Editing an antibody against protocadherin alpha-9

The target is a cadherin domain of human protocadherin alpha-9: QLHYSVPEEAEHGTFVGRIAQDLGLELAELVPRLFQLDSKGRGDLLEVNLQNGILFVNSRIDREELCGRSAECSIHLEVIVDRPLQVFHVDVEVKDINDNPPVF

The starting antibody Fv is: VH: EVQLVESGGGLVQPGGSLRLSCAASGFTFSDRDMHWVRQAPGKGLEWVAYIYTSVGYTSYADSVKGRFTISADTSKNTAYLQMNSLRAEDTAVYYCARAKRPRMGSFGYWGQGTLVTVSS VL: DIQMTQSPSSLSASVGDRVTITCRASQSNGWRAAWYQQKPGKAPKLLIYSDDTLQSGVPSRFSGSRSGTDFTLTISSLQPEDFATYYCQQPSGSTFTFGQGTKVEIK

A model of the two together, with the target as the first chain:
Amino acid sequence: QLHYSVPEEAEHGTFVGRIAQDLGLELAELVPRLFQLDSKGRGDLLEVNLQNGILFVNSRIDREELCGRSAECSIHLEVIVDRPLQVFHVDVEVKDINDNPPVF
Amino acid sequence: EVQLVESGGGLVQPGGSLRLSCAASGFTFSDRDMHWVRQAPGKGLEWVAYIYTSVGYTSYADSVKGRFTISADTSKNTAYLQMNSLRAEDTAVYYCARAKRPRMGSFGYWGQGTLVTVSS
Amino acid sequence: DIQMTQSPSSLSASVGDRVTITCRASQSNGWRAAWYQQKPGKAPKLLIYSDDTLQSGVPSRFSGSRSGTDFTLTISSLQPEDFATYYCQQPSGSTFTFGQGTKVEIK
Repeated sequence: QLHYSVPEEAEHGTFVGRIAQDLGLELAELVPRLFQLDSKGRGDLLEVNLQNGILFVNSRIDREELCGRSAECSIHLEVIVDRPLQVFHVDVEVKDINDNPPVF
Repeated sequence: EVQLVESGGGLVQPGGSLRLSCAASGFTFSDRDMHWVRQAPGKGLEWVAYIYTSVGYTSYADSVKGRFTISADTSKNTAYLQMNSLRAEDTAVYYCARAKRPRMGSFGYWGQGTLVTVSS
Repeated sequence: DIQMTQSPSSLSASVGDRVTITCRASQSNGWRAAWYQQKPGKAPKLLIYSDDTLQSGVPSRFSGSRSGTDFTLTISSLQPEDFATYYCQQPSGSTFTFGQGTKVEIK
């Protein structure tokens, strides 16, 4: 299972990871093998550029809207390819920008 | 506000040719799967072909391989289906279709369809 | 190639009925099913994708499930606007195979 992270409020185009490379998939096989990214109802937040195999932020991430005040905020993805059929699980943690609040 | 509009259907004799167009709006056309799906009168849906526009990869149903060619012009946001050596069994309404998100494989957006009739 | 066999081919039902349509894939391959509604003279409309995920704007009375190679569309309480033909689809390889359809008619 693959793990990535992005900061909260990440903008469109923010790099997330080299998902094709990390899964051992060649760029040339992605389109013929019908590479699919399934995010189970959150499919507009993250996307893969099939020319370079990079997972990136497709829509602005708002951690508060996505996860509220939960301490844990992750986007769970499945990558599906054919010929042969393979399913990979990917988690993307949405990190709180202010992880260390100031203390006096 | 994704819109797909097919055109180019009509009556054609067996052995003839016809070119269908699918004009797209409301999304970035480069980097998308575009599909053609047909439905013969009174029959079910049959997938025909697709193109992945950024690299020009194509795939076809066995029933149309060698006779039909799918293509795209990203500068015009338009996909095409060139149909050659037409047969009576190619008579159908032809829809262009697209997944709601890239690479989903299920079709969230459809055009209105264009009728192709192949008869002598 | 994978064949998708829908049953029943047609059914008659009354408003308020629970309707169940089954689609069986010819092989177990792990691909996810989709379901479409089509009314006469209109393009198909996506209802369910990834076996059980409801498409935006589709009423919650529609649901999907999978058990092995069996895929099921359920309408929990049939409404007048639901009388239509329904198709399953498995986006398998490069063939994107559809079932043959199930016509739901008023009783």

Every structure and every change in binding described here is a computer prediction, untested in the lab.

Q: What happens with threonine in place of H:Tyr50? (H: and L: mark the antibody's heavy and light chains, target residues have no prefix, and each chain is numbered sequentially.)

A: The design ranks lower than the start, which stays as the best design so far. This CDR-H2 edit trades an aromatic ring for a short polar side chain. Neither version docks convincingly, so contacts cannot explain the drop.

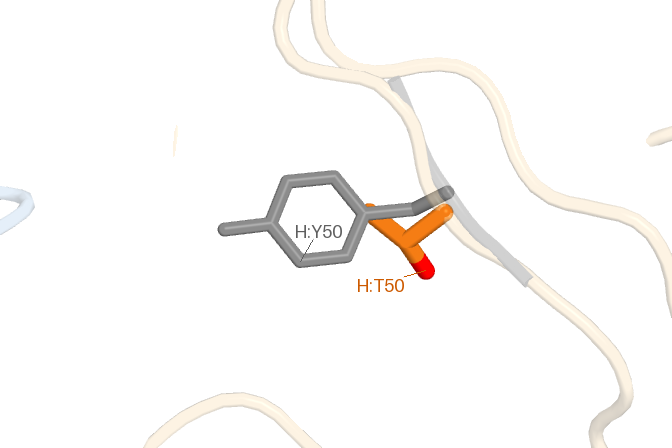
Threonine in place of H:Tyr50, with the old binder overlaid on the new pose, the old side chain gray and the new one orange; target residues, blue in other close-ups, are too distant to draw. These views use one predicted model apiece and draw its polar contacts as dashes; the description keeps to bonds found in a majority of the models.

Q: What about glycine in place of L:Ser94?

A: The calculation favors it, and the edit is kept. A credible pose now emerges, with this CDR-L3 glycine just grazing the target's Asp82 and Arg83. So faint a contact suggests that the benefit comes from extra room or backbone freedom.

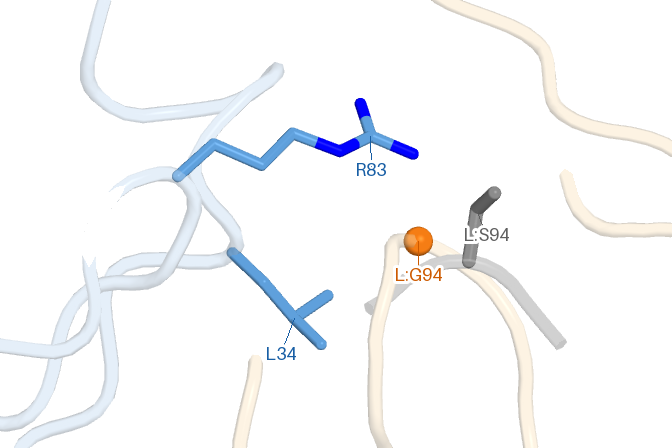
Glycine in place of L:Ser94, with the target's Leu34 and Arg83.

Q: How does valine in place of L:Arg32 fare?

A: It is expected to reduce affinity and is dropped. The CDR-L1 arginine forms salt bridges with Asp38 and Glu78, despite the nearby positive charge of Lys40. Valine has no charge to offer this acidic pair, which may be why the pose becomes uncertain.

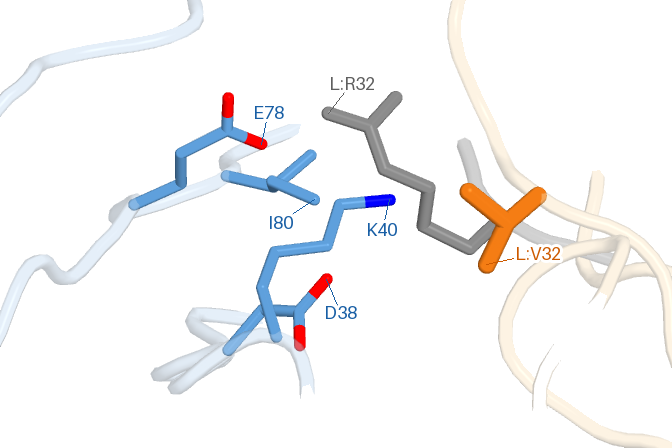
Valine in place of L:Arg32, with the target's Asp38, Lys40, Glu78 and Ile80.

Q: What does threonine in place of H:Gly105 do?

A: It ranks higher and is carried forward. Glycine makes no consistent contact from this CDR-H3 position, whereas threonine rests against Leu34 and Gln36, probably filling empty space. H:Arg103 also gains a backbone-to-backbone hydrogen bond with Leu37, though L:Gly93 loses its bond to Arg83.

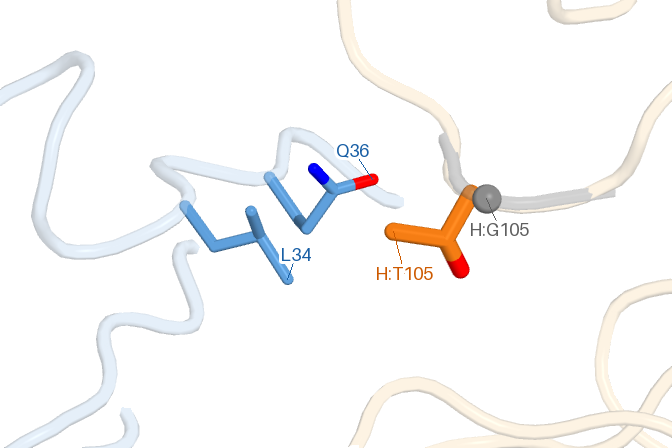
Threonine in place of H:Gly105, with the target's Leu34 and Gln36.

Q: And methionine in place of H:Val55?

A: The ranking is about the same, so valine stays. Both touch Val31 from CDR-H2, and the longer methionine also reaches Gln51. H:Tyr57 picks up a hydrogen bond to Arg83, but the backbone bond between H:Arg103 and Leu37 disappears. The gains and the loss may cancel.

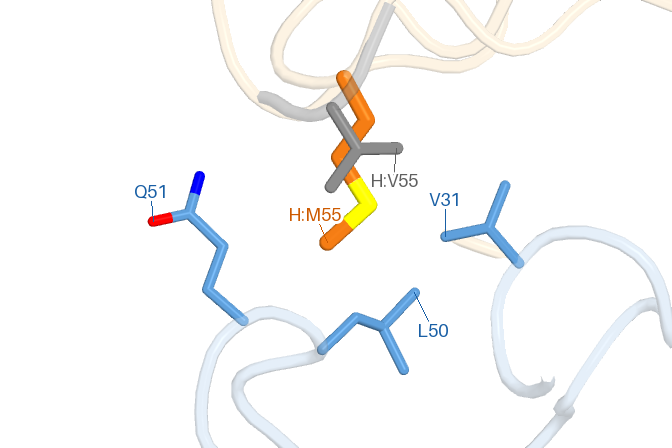
Methionine in place of H:Val55, with the target's Val31, Leu50 and Gln51.

Q: What comes of tryptophan in place of H:Tyr57?

A: This step is disfavored by the calculation, and tyrosine remains. Either ring lies against Val31 and Pro32, so the extra bulk in CDR-H2 finds no new partner. Meanwhile H:Arg101 stops leaning on Gly43, which hints at a shift in the pose without clearly explaining the result.

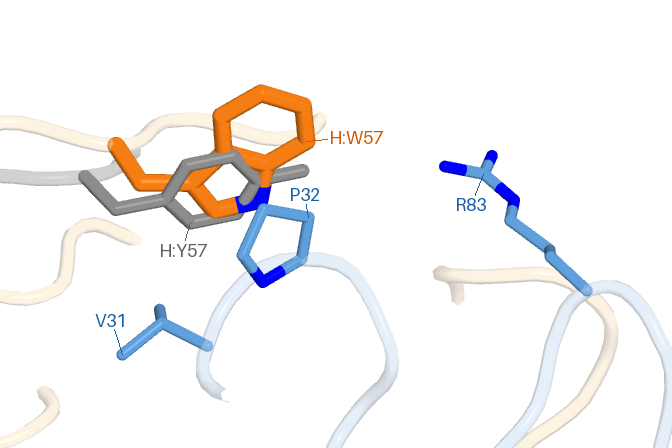
Tryptophan in place of H:Tyr57, with the target's Val31, Pro32 and Arg83.

Q: How does histidine in place of H:Arg101 compare?

A: It ranks lower and is set aside. From CDR-H3, arginine touches Gly43 and Asp44 and hydrogen-bonds to the Gly43 backbone. Histidine keeps only the contact with Gly43. A new salt bridge from H:Arg103 to Glu47 and a restored bond from L:Gly93 to Arg83 do not compensate. This acidic loop seems to suit arginine's reach and charge.

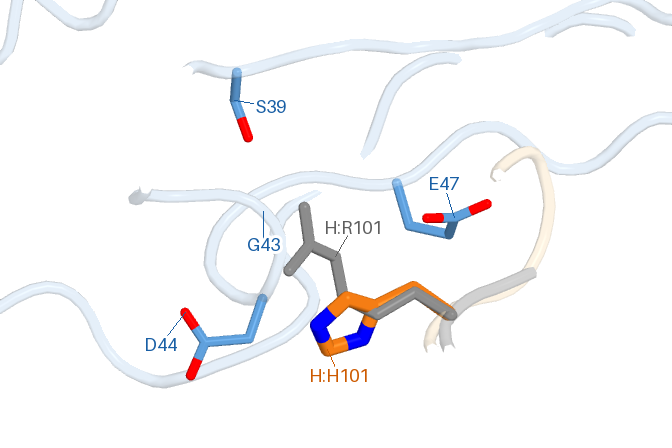
Histidine in place of H:Arg101, with the target's Ser39, Gly43, Asp44 and Glu47.

Q: What follows from leucine in place of L:Gly30?

A: Predicted affinity is essentially unchanged, and the edit is not kept. The CDR-L1 glycine only brushes Ile80 and Leu85. Leucine settles against Leu85, and H:Arg101 gains a salt bridge with Glu47. The contacts do not reveal why these additions bring no benefit.

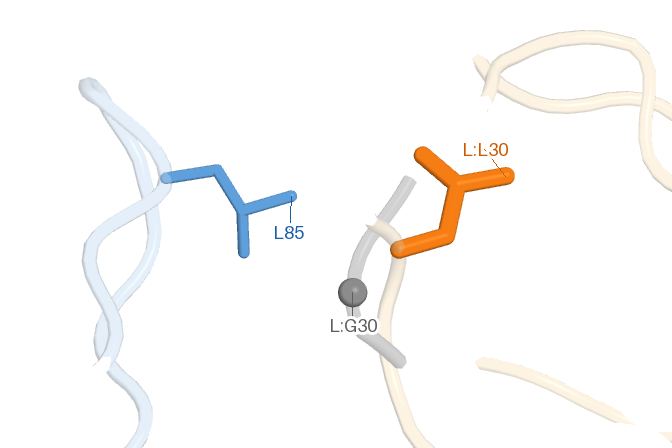
Leucine in place of L:Gly30, with the target's Leu85.

Q: What about arginine in place of L:Pro91?

A: The design ranks far lower, so proline stays. This CDR-L3 proline sits against Leu34, and with arginine there is no longer a reliable pose. A long, charged side chain is probably a poor neighbor for leucine, and the loop may also miss proline's rigidity.

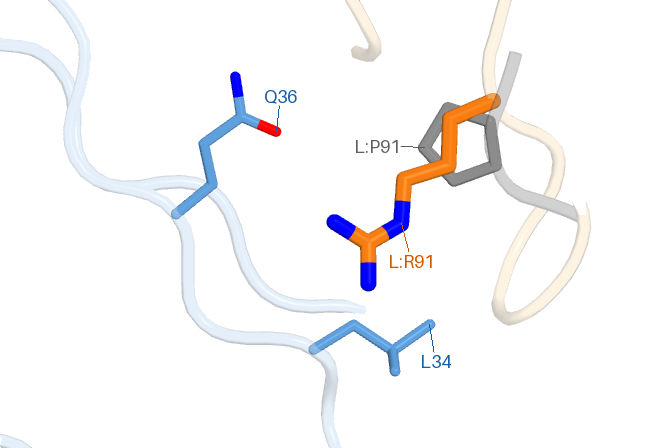
Arginine in place of L:Pro91, with the target's Leu34 and Gln36.

Q: What happens with serine in place of H:Arg103?

A: The edit is expected to enhance affinity and joins the best design so far. Arginine spreads from CDR-H3 across Gln36, Leu37, Val48 and Leu50. Serine gives up that packing but keeps the backbone bond with Leu37, touches Phe35 and hydrogen-bonds to Glu47. H:Arg101 moves off Gly43 to form a salt bridge with Glu47, and L:Arg32 now meets Ile80. A small polar residue may let the loop sit more comfortably along the target's strand.

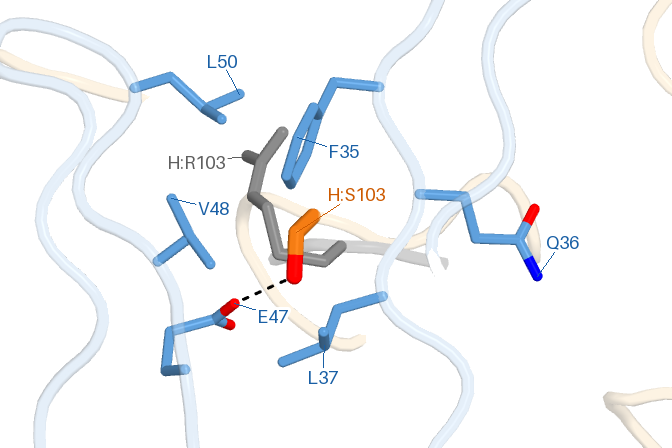
Serine in place of H:Arg103, with the target's Phe35, Gln36, Leu37, Glu47, Val48 and Leu50.

Q: How do tyrosine in place of H:Asp33 and leucine in place of L:Trp31 fare together?

A: The pair ranks higher, and both are kept. In CDR-H1, aspartate has no lasting contact, while tyrosine covers the hydrophobic Val31 and Leu34. In CDR-L1, tryptophan touches Leu34, Gln36, Ile80 and Asp82, of which leucine retains only Asp82. H:Ser103 adds a backbone hydrogen bond to Glu47, and H:Val55 loses touch with Val31. Neither edit is tried alone, so the credit cannot be divided.

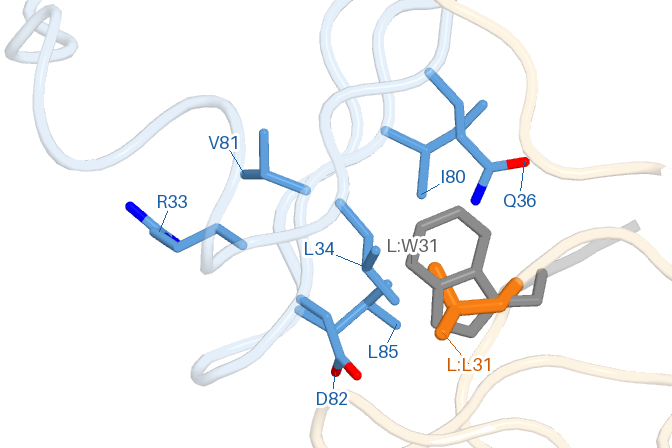
Leucine in place of L:Trp31, with the target's Arg33, Leu34, Gln36, Ile80, Val81, Asp82 and Leu85.

Q: What does alanine in place of H:Ser106 do?

A: The ranking holds about steady, and serine remains. Neither residue consistently reaches the target from this part of CDR-H3, so removing the hydroxyl probably matters little to the interface.

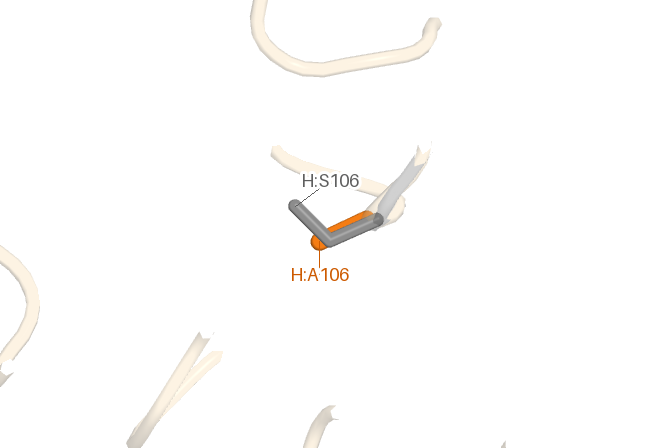
Alanine in place of H:Ser106, with no target residue near enough to draw.

Q: And tyrosine in place of H:Ser103?

A: The calculation disfavors it, so serine is retained. The ring touches Phe35, Leu37, Glu47, Val48 and Leu50, and tyrosine forms a hydrogen bond to the Leu46 backbone. However, serine's bonds to Leu37 and Glu47 vanish, as does the contact between H:Pro102 and Glu47. As with arginine here, broad packing appears to be worth less than a compact, hydrogen-bonded fit.

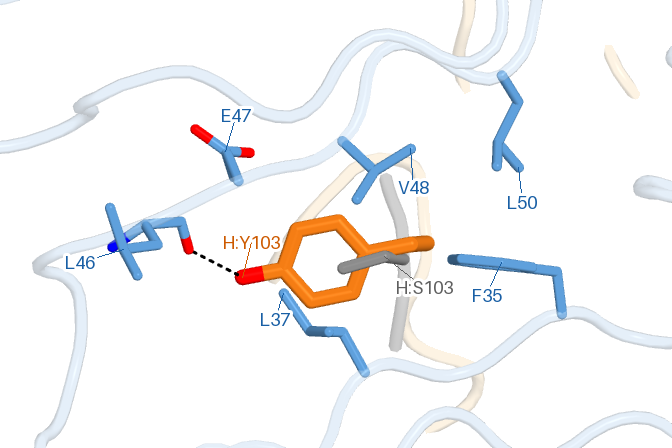
Tyrosine in place of H:Ser103, with the target's Phe35, Leu37, Leu46, Glu47, Val48 and Leu50.

Q: What comes of proline in place of H:Thr53 with lysine in place of L:Arg32?

A: Together they are expected to enhance affinity, and both are carried forward. Neither threonine nor proline makes a stable contact, though proline may stiffen CDR-H2. Lysine preserves the salt bridges with Asp38 and Glu78 and the contact with Ile80, while lying near the like-charged Lys40. Elsewhere, H:Val55 gains packing with Val31, H:Ser103 with Leu50 and H:Thr105 with Leu34, while H:Ser54 loses its packing with Gln51. Either edit, or both, could be responsible.

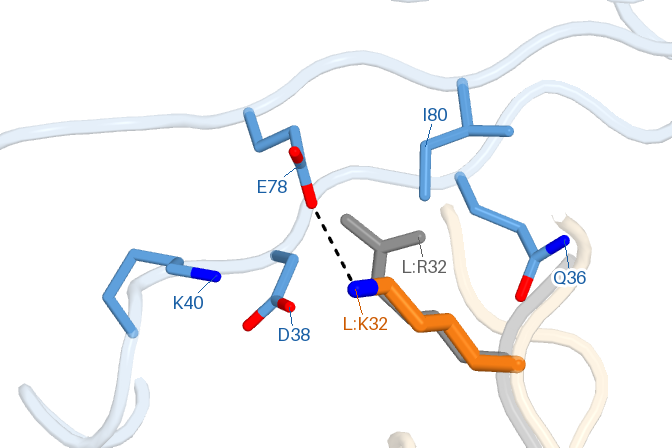
Lysine in place of L:Arg32, with the target's Gln36, Asp38, Lys40, Glu78 and Ile80.

Q: What about glutamate in place of H:Tyr52 with glutamine in place of L:Gly94?

A: This step ranks far lower, and both edits are discarded. The CDR-H2 tyrosine lies against Val31 and Leu50, the glycine skims Leu34, Asp82 and Arg83, and the edited antibody has no trustworthy pose. Glutamate brings charge to a hydrophobic patch, and glutamine adds bulk where even serine is disfavored, but their effects cannot be separated.

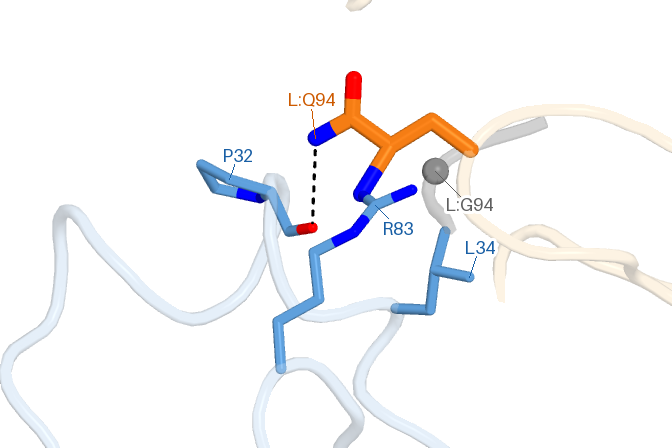
Glutamine in place of L:Gly94, with the target's Pro32, Leu34 and Arg83.

The best design overall combines H:Tyr33, H:Pro53, H:Ser103, H:Thr105, L:Leu31, L:Lys32 and L:Gly94. It ranks far higher than the start, and its interface is predicted with confidence.

Its sequence is: VH: EVQLVESGGGLVQPGGSLRLSCAASGFTFSDRYMHWVRQAPGKGLEWVAYIYPSVGYTSYADSVKGRFTISADTSKNTAYLQMNSLRAEDTAVYYCARAKRPSMTSFGYWGQGTLVTVSS VL: DIQMTQSPSSLSASVGDRVTITCRASQSNGLKAAWYQQKPGKAPKLLIYSDDTLQSGVPSRFSGSRSGTDFTLTISSLQPEDFATYYCQQPSGGTFTFGQGTKVEIK

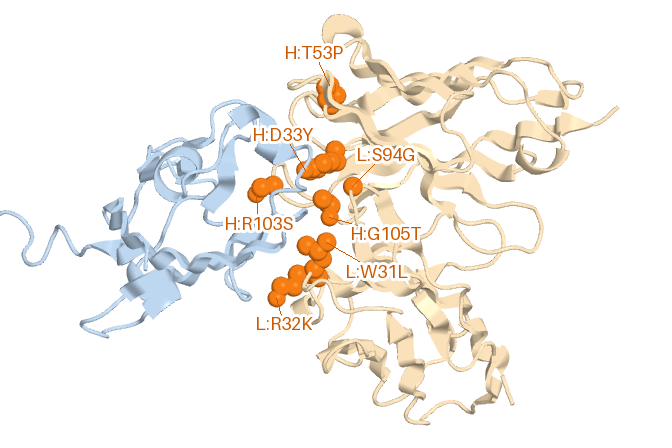
The whole final complex, with the target pale blue, the binder pale orange and side chains that differ from the start as orange spheres.

What does this target want from a binder? The predictions favor covering its Val31, Pro32, Leu34 and Leu50 with aromatic rings, supplied by H:Tyr33, H:Tyr50, H:Tyr52, H:Tyr57 and L:Phe96, with compact support from H:Val55, H:Thr105 and L:Pro91. They favor a small polar residue at H:103 that bonds to the Leu37 backbone and to Glu47. Positive charge suits two places: lysine or arginine at L:32, facing Asp38 and Glu78, and arginine at H:101, beside Gly43 and Asp44. Glycine is preferred at L:94, next to the L:Gly93 backbone that bonds to Asp82 and Arg83.

The predictions argue against bulky residues at H:103, a larger ring at H:57, removing the charge at L:32, and placing charged residues against the hydrophobic patch. Extra contacts alone are a poor guide, since they bring no predicted gain at H:55 or L:30.